Mutating a minibinder against a response regulatory domain-containing protein

The target was a response regulatory domain-containing protein, or possibly one domain of it: MSGGTAGEIEGGDRRRPAPSTILVYSHRPEIREAIINAVGRRPAPDVGRVVFREAGGVAEVLAACDAAEVDLVILDGEAQPTGGIGLARQLREEIVDDCPPIVLTLRRRDDRWLGTWSQADAVLVHPLDPLETAEVVAQVLRQARAGLATRG

The starting binder was: DEFERALRERVRENPEKYSPYTEEDLEEAFEEVKKVPEESGGKPSHASLERLFDDLLWLLGVRRRRR

A model of the two together, with the target as the first chain:
């Protein structure tokens, strides 16, 4: 950088914070795309921008979460070889202290009890409404950030 | 009941899918799935119970390998 020629915020003290990384798990690319489109790149002003990482398999999810590379994971409850229900429990058990918040997607509202069983932080039901989805994701991120501060 | 019988038949008919699991894992998964109607306060769909059964088996297998 030669310096001297300003970008948009060169005069300010701080750049925007690094975006939050959201990992989206499903073996089906069209399901991952639907989730990404519904969440959007900025779910709410106060949570900042997000970037997406896609995983089609369990090993990728475990590796990314174990390495603390993701700030939130969204699991397709209908995925293969295991659905997000089992993978959510596996994540909780294997990543004890730093497990990212977990959002589970399901096909029917009557199956919301699977969210409780899986210990997911939130549930979304397809077809995903973008306004509802963005709000849910933003709230999960807020709770994760605040929850660490409020544990006594 | 009728769902448990159908699920056990599904296991018998699909040995490649269920061969990674011990009989102990299978029985634990059956017992856990049987508890769900009592805890949910109603009758979950058969499809969601099958999903839970398969995912629970996955989890039990993972637990066993990590010990």
């Amino acid at each position: 950088m030669s310096g001297g020629t300003a970008g948009e915020i060169e005069g300010g003290d701080r750049r925007r914070p690094a975006p939050s990384t959201i990992l989206v798990y499903s073996h089906r690319p069209e399901i991952r795309e639907a989730i990404i489109n519904a969440v959007g790149r900025r779910p709410a002003p106060d949570v900042g921008r997000v970037v997406f990482r896609e995983a089609g398999g369990v090993a990728e999810v475990l590796a990314a979460c174990d390495a603390a590379e993701v700030d939130l994971v969204i699991l397709d409850g209908e995925a293969q070889p295991t659905g997000g229900i089992g993978l959510a429990r596996q994540l909780r058990e294997e990543i004890v202290d730093d497990c990212p918040p977990i959002v589970l997607t399901l096909r029917r509202r009557d199956d919301r009890w699977l969210g409780t069983w899986s210990q997911a932080d939130a549930v979304l039901v397809h077809p995903l409404d973008p306004l509802e989805t963005a709000e849910v994701v933003a709230q999960v991120l807020r709770q994760a950030r605040a929850g660490l501060a409020t544990r006594g | 009941d009728e769902f448990e019988r159908a699920l056990r038949e599904r296991v018998r008919e699909n040995p490649e899918k269920y061969s990674p699991y011990t009989e102990e894992d299978l029985e634990e998964a059956f017992e856990e799935v049987k508890k769900v109607p009592e805890e949910s306060g109603g009758k979950p769909s058969h499809a969601s119970l099958e999903r839970l059964f398969d995912d629970l088996l996955w989890l039990l297998g993972v637990r066993r390998r990590r010990r």

The structures and effects on binding described here are computed predictions, presumably reasonable but never measured.

Round 1 introduced p.Trp58Tyr in the binder's fourth helix, and it was predicted to be advantageous. Tryptophan had rested against the target's Val58, Pro81 and Thr82. Tyrosine kept Thr82 and reached the target's Gln90, both packing against it and forming a hydrogen bond. A smaller ring with a hydroxyl probably suited these polar neighbours. This variant became the baseline, the best design so far and the one on which the next mutations were made.

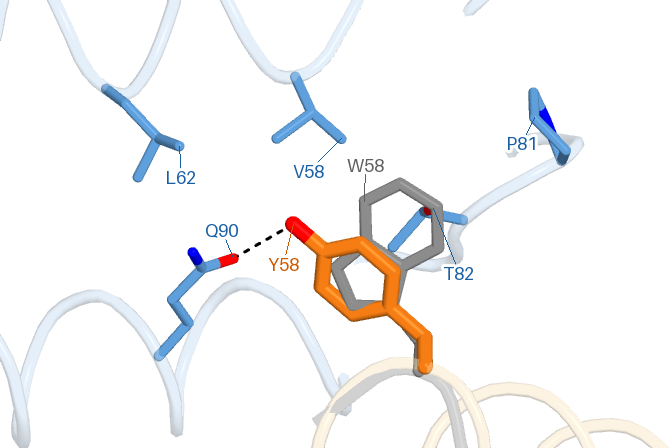
The mutation p.Trp58Tyr, with the old side chain gray, the new one orange, and target residues including Val58, Thr82 and Gln90 blue. Only one of the repeated predictions is pictured each time, with dashes for its possible hydrogen bonds; some don't hold up in repeat predictions, and the text doesn't count them.

Round 2 combined p.Val36Phe, p.Arg51His and p.Arg63Trp, a set expected to hurt badly. Phe36 added the target's Trp117 to an existing contact with Trp113. His51 lay against target Glu78, giving up arginine's hydrogen bond to Gln80. Trp63 still touched target Glu93, but the salt bridges to that residue from binder positions 63 and 66 were gone. Lost charge pairing may have outweighed the extra packing, though no single mutation could be blamed. The baseline stayed.

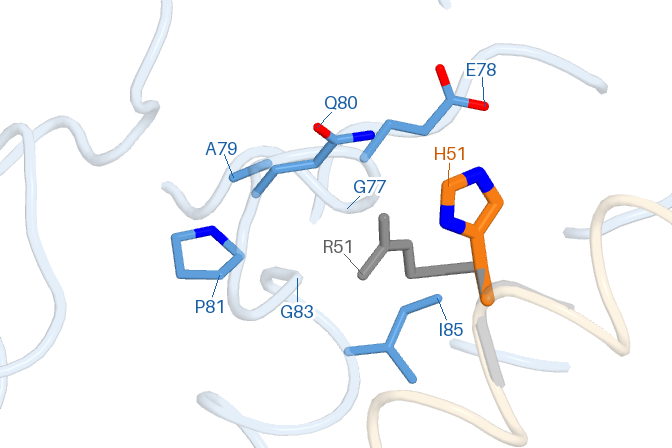
The mutation p.Arg51His near target Glu78, Gln80 and Ile85.

In round 3, p.Ser40Arg in the binder's third helix was predicted to be damaging and was dropped. Serine had sat against the target's Trp113, whereas arginine only grazed its Asp110. The long, charged side chain apparently surrendered a close fit without earning a salt bridge.

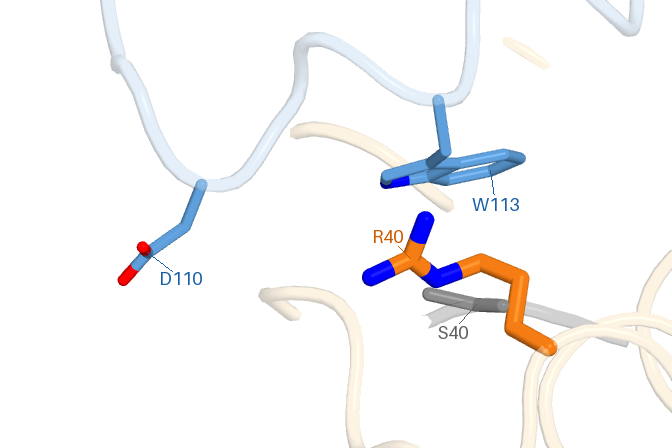
The mutation p.Ser40Arg with target Asp110 and Trp113.

Round 4 tried p.Arg51Leu in the fourth helix, which was expected to help. The hydrogen bond to target Gln80 gave way to packing against Glu78, whose side chain offers a carbon stem as well as a charged tip. Elsewhere, the binder's Pro37 met target Trp113 and its Leu59 met target Trp117, suggesting that leucine let both helices settle against these rings. The mutation joined the baseline.

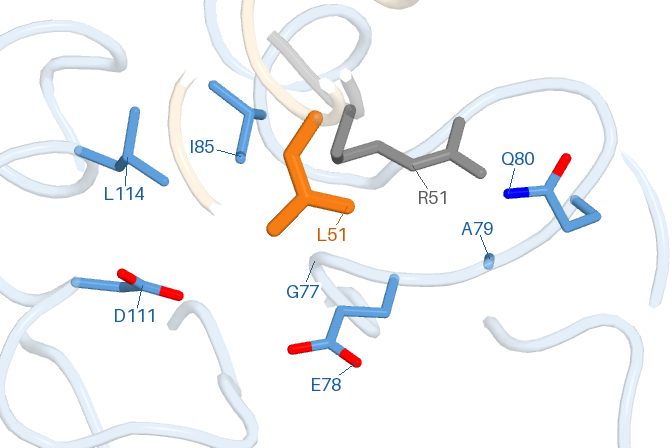
The mutation p.Arg51Leu among target Glu78, Gln80, Ile85 and Leu114.

Round 5 brought p.Val36Ile, p.Ala47Arg and p.Arg67Gln, together predicted to be advantageous. Valine had touched target Trp113 and Trp117, while isoleucine leaned on Trp117 alone. Ala47 had scarcely reached target Arg108, but Arg47 formed a salt bridge with Glu78, and binder Ser45 gained a hydrogen bond to Arg108. Binder position 67 had no lasting contact in either form. The new charge pair was a plausible source of the gain, although it was not isolated. All three mutations were carried forward.

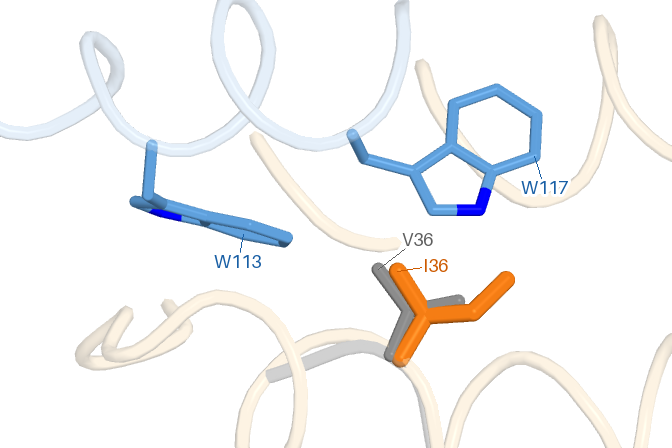
The mutation p.Val36Ile beside target Trp113 and Trp117.

Round 6 repeated p.Ser40Arg on the updated baseline, where it was predicted to be severely damaging. Serine had lightly brushed target Trp113 and Trp117. With arginine, the binder could not be placed reliably, so crowding beside those rings was only a possible explanation. The mutation was discarded.

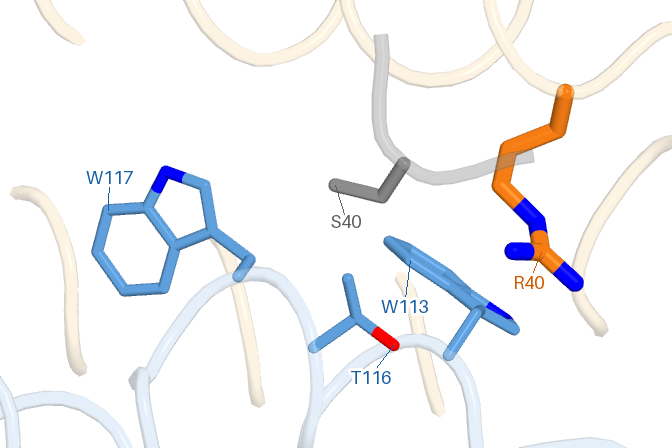
The p.Ser40Arg variant laid onto the earlier pose, with target Trp113, Thr116 and Trp117.

In round 7, p.Ser40Arg came with p.Ser48Ala and p.Asp55Ser, and the trio was expected to hurt. Here Arg40 did find room against target Trp113, which Ala48 touched just as serine had. Asp55 had hydrogen-bonded to the target backbone at Gly83, Ile85 and Gly86, whereas Ser55 kept only the Gly86 bond and packed against Ile85 and Trp117. Binder Leu52 also lost target Leu114. The causes could not be separated, and the baseline stood.

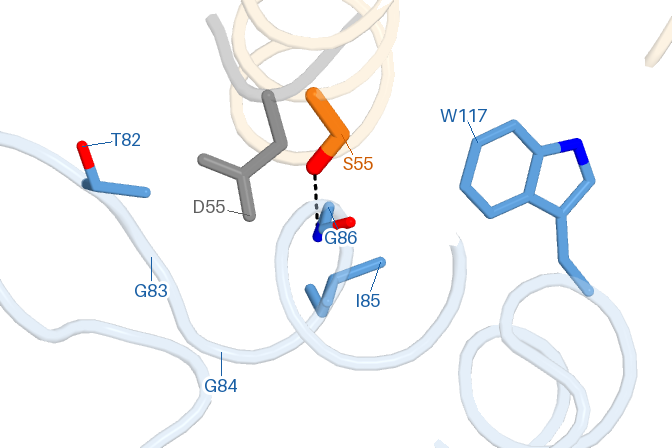
The mutation p.Asp55Ser with target Thr82 through Gly86 and Trp117.

Round 8 grouped p.Asp25Glu, p.Glu38Lys and p.Ser40Arg, with a result predicted to be highly damaging. Binder Asp25 and Glu38 had made no persistent contact, and Ser40 only a glancing one. No trustworthy arrangement of the complex emerged, as had happened with p.Ser40Arg alone in round 6, so little could be learned about the other two mutations. None was kept.

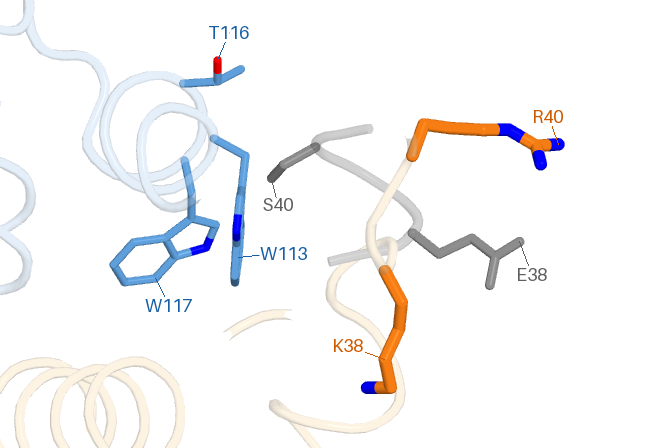
The mutations p.Ser40Arg and p.Glu38Lys overlaid on the earlier pose, with target Trp113, Thr116 and Trp117.

The mutation in round 9, p.Arg65Ala near the end of the fourth helix, was expected to hurt and was left behind. Neither side chain steadily engaged the target, so local contacts did not explain the result. Farther away, binder Ile36 moved from target Trp117 to Trp113, and binder Pro37 lost its hold on Trp113.

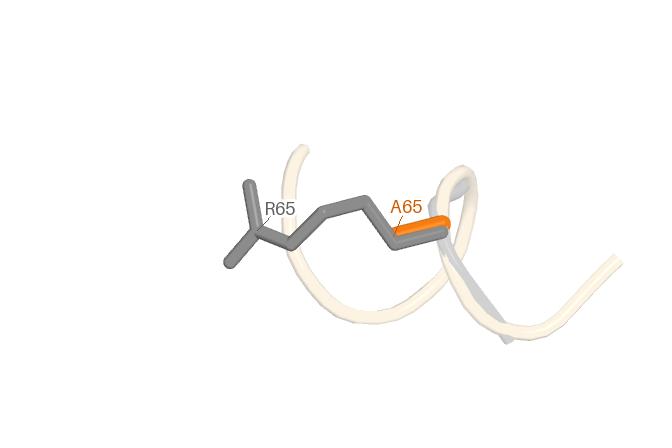
The mutation p.Arg65Ala, with no target residue close enough to draw.

Round 10 tested p.Leu26Ile, p.Ile36Val and p.Arg47Glu, jointly predicted to be damaging. Binder position 26 stayed out of the interface, and Val36 touched target Trp113 instead of Trp117. Reversing the charge at position 47 exchanged the salt bridge with target Glu78 for bridges with Arg107 and Arg108. The target thus offered partners for either charge, but forming salt bridges did not guarantee a better design. The baseline was retained.

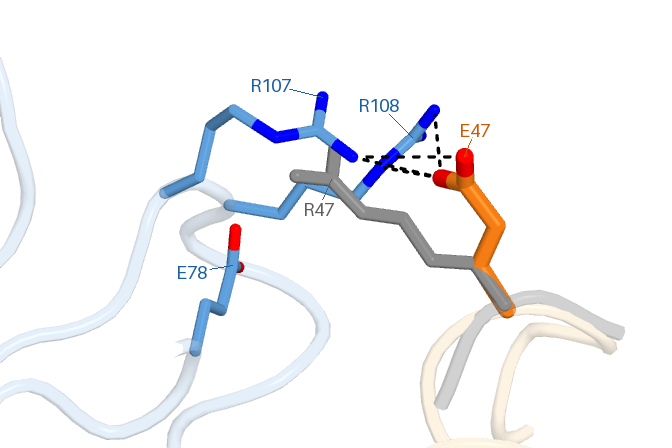
The mutation p.Arg47Glu with target Glu78, Arg107 and Arg108.

For round 11, p.Arg47Gly, p.Leu49Val and p.Tyr58Lys were expected to hurt greatly. Gly47 lost the bridge to target Glu78, and Val49 lost a faint contact with Trp113. Lys58 left target Thr82 and Gln90 for Pro81, bonding to its backbone. Glycine and valine also favor helices less than the residues they replaced, so a less stable fourth helix may have compounded the lost contacts. The set was rejected.

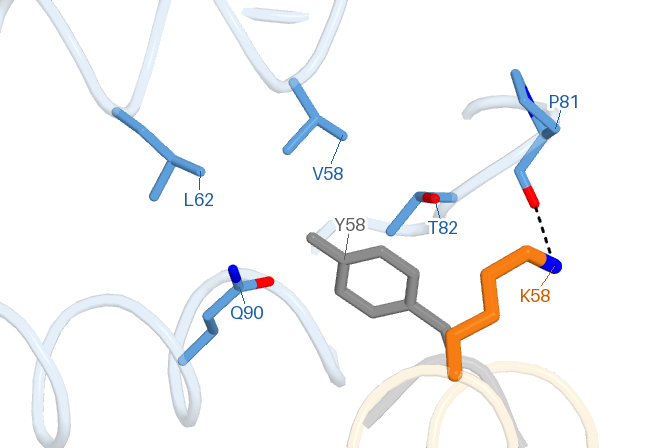
The mutation p.Tyr58Lys near target Pro81, Thr82 and Gln90.

Round 12 made p.Asp55Ser alone, and it was predicted to be tolerated, with essentially no change. Aspartate suits the exposed backbone amides at the start of a helix, as around target Gly83 to Gly86. Serine retained only the Gly86 bond but touched target Trp117, while binder Leu51 gained target Ile85 and Leu114. New packing may have offset the lost bonds, which pointed to the other mutations as the trouble in round 7. The baseline kept Asp55.

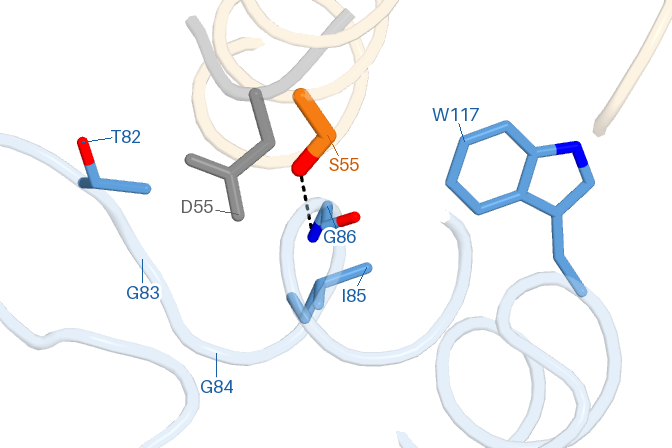
The mutation p.Asp55Ser beside target Gly83, Ile85, Gly86 and Trp117.

In round 13, p.Asp25Glu in the third helix was predicted to be damaging and was not adopted. Neither acid held on to the target. Binder Ile36 shifted from target Trp117 to Trp113, a ring that binder Leu49 gained and Pro37 lost, but the contacts did not reveal why so conservative a mutation mattered.

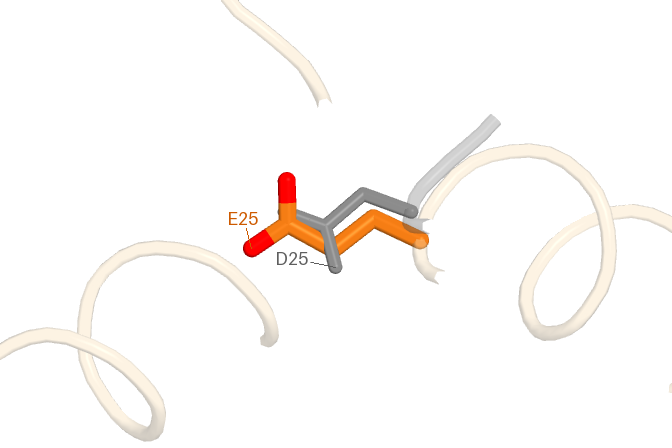
The mutation p.Asp25Glu, with no target residue near enough to show.

Round 14 combined p.Ile36Lys, p.Val62Ser and p.Arg63Phe, which were expected to hurt severely. The old residues had engaged target Trp117, Gln90 and Glu93, respectively, and none of the replacements kept a stable contact. Binder Tyr58 also let go of Gln90. Making two hydrophobic positions polar while removing a salt bridge probably weakened several parts of the interface at once. The baseline was unchanged.

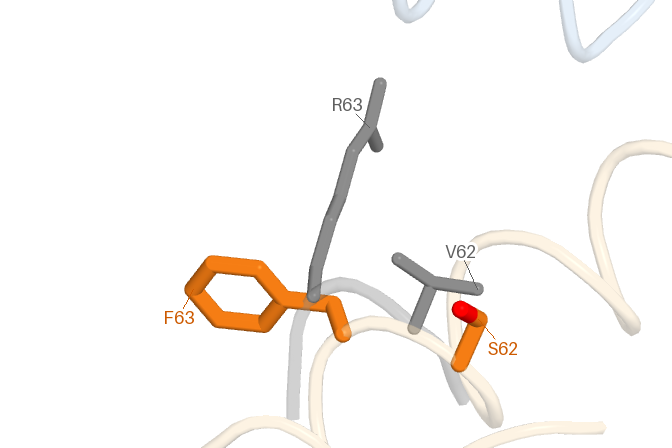
The mutations p.Arg63Phe and p.Val62Ser, with the old binder laid onto the new pose and no target residue close enough to draw.

Round 15 introduced p.Pro37Ile, p.Gly42Pro and p.Asp55Ser, a combination predicted to be roughly neutral. Binder position 37 lost its packing against target Trp113, and position 42 its light touch there. Ser55 bonded to target Gly86 and lay against Ile85 and Trp117. Binder Ile36 and Pro44 took up contact with Trp113, and binder Arg63 drew away from the like-charged target Arg89. Gains and losses seemed to cancel, and nothing was carried forward.

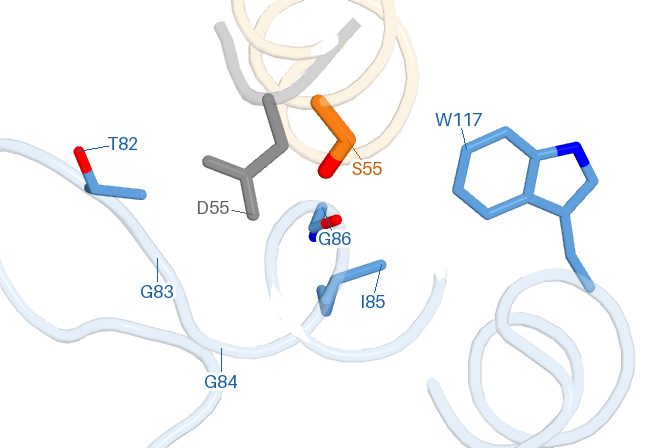
The mutation p.Asp55Ser against target Thr82 through Gly86 and Trp117.

In round 16, p.Ser40Ala, p.Leu51Arg and p.Val62Arg were predicted to be strongly damaging. Ser40 had skimmed the target's tryptophans, while Leu51 and Val62 had packed against its Glu78 and Gln90. The variant had no dependable placement from which to read new contacts. Undoing round 4 plausibly contributed, and the set was dropped.

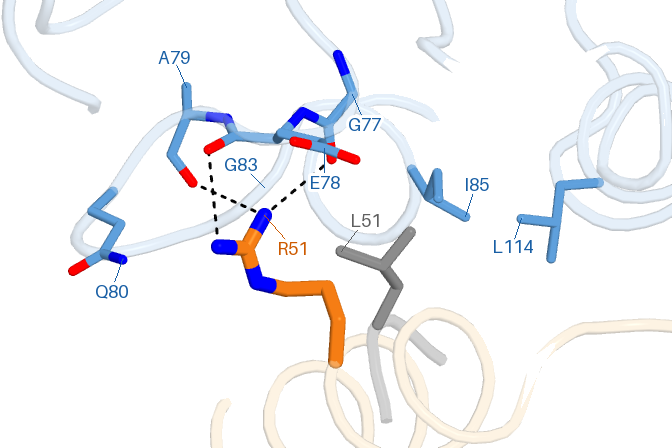
The mutation p.Leu51Arg among target Glu78, Gln80, Ile85 and Leu114.

Round 17 isolated p.Gly42Pro, which was expected to hurt badly and was discarded. Gly42, in the loop before the binder's fourth helix, had only grazed target Trp113, and with proline the binding arrangement became uncertain. Proline restricts the backbone and may have distorted the loop. Since it was tolerated alongside p.Pro37Ile and p.Asp55Ser in round 15, any such strain apparently depended on the rest of the sequence.

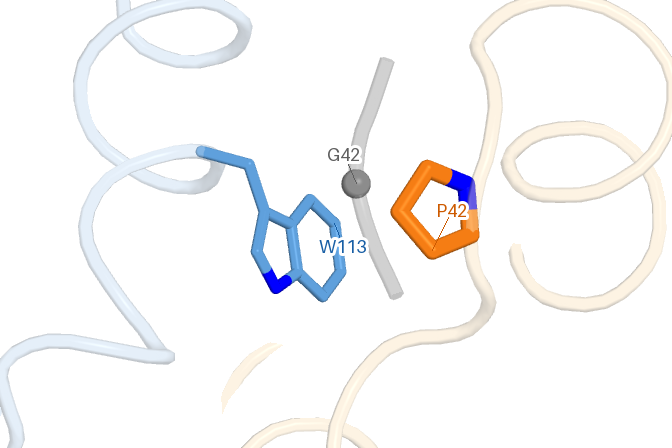
The p.Gly42Pro variant superimposed on the earlier pose, with target Trp113.

Round 18 made p.Leu59Arg in the fourth helix, and it was predicted to be very damaging. Leucine had nestled among target Arg89, Gln90 and Trp117. Arginine touched Gly86 and Gln90 and formed a salt bridge with Glu93, but it left Arg89 and Trp117, and binder Tyr58 lost Gln90. The charge pair seemed a poor substitute for hydrophobic packing, and Leu59 stayed.

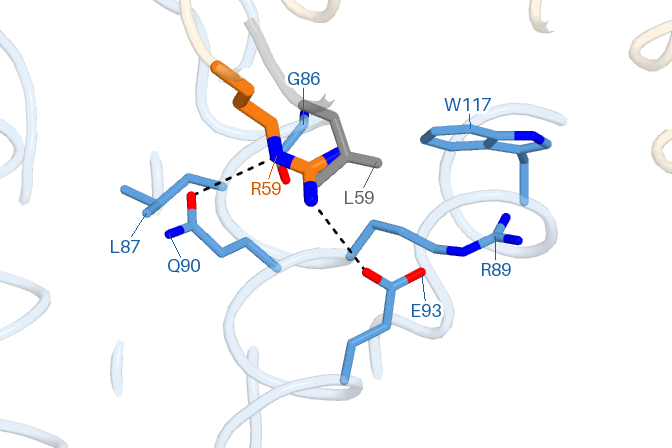
The mutation p.Leu59Arg with target Arg89, Gln90, Glu93 and Trp117.

In round 19, the loop mutation p.Lys43Ile was predicted to be tolerated, without benefit. Both side chains merely brushed target Asp110 and Trp113, so their chemistry probably mattered little. The baseline kept lysine.

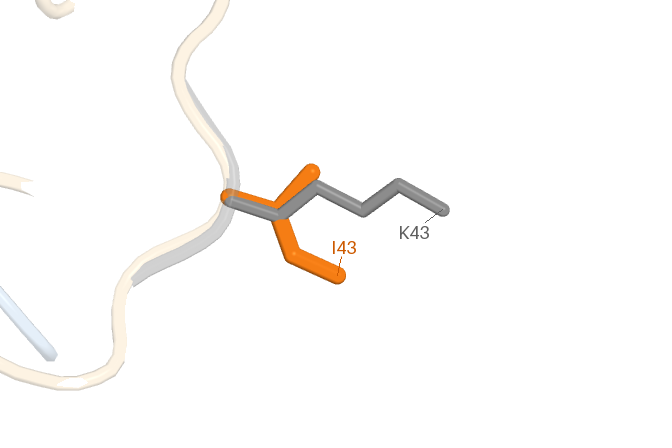
The mutation p.Lys43Ile, with no target residue within drawing distance.

The best design overall was the baseline from round 5, carrying p.Val36Ile, p.Ala47Arg, p.Arg51Leu, p.Trp58Tyr and p.Arg67Gln. It was predicted to be far better than the start, with a confidently modelled interface. Its sequence was: DEFERALRERVRENPEKYSPYTEEDLEEAFEEVKKIPEESGGKPSHRSLELLFDDLLYLLGVRRRRQ

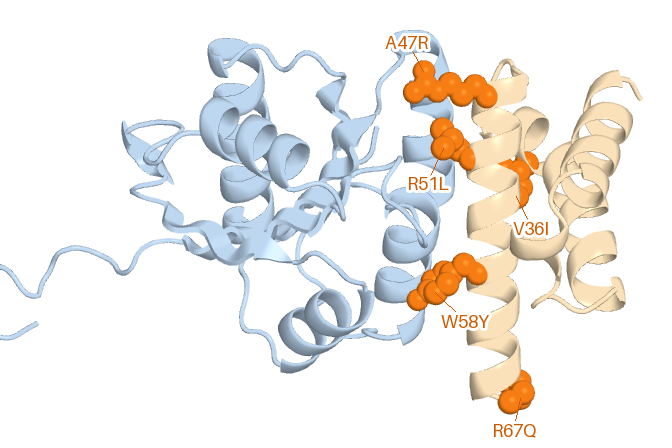
The whole final complex, with the target pale blue, the binder pale orange, and side chains that differ from the start as orange spheres.

The predictions favored a binder whose fourth helix carried most of the interface, with aliphatic side chains covering the target's Trp113, Leu114 and Trp117. Binder Leu52, Leu56 and Leu59 did this, supported by Ile36 and Pro37 from the third helix. Single mutations favored leucine over arginine at position 51, against target Glu78, and tyrosine over tryptophan at position 58, where it shared target Gln90 with binder Val62. Position 55 accepted either aspartate or serine, both short side chains able to bond to the target backbone at Gly86.

Around this core, the favored design paired binder Arg47 with target Glu78, binder Arg63 and Arg66 with the acidic patch at target Glu93 and Glu94, and binder Ser45 with target Arg108, although none of these positions was mutated alone. The predictions argued against arginine at binder positions 40 and 59, proline alone at 42, and combinations that stripped away hydrophobic contacts and salt bridges together. They also favored keeping binder Asp25 and Arg65, even though neither steadily touched the target.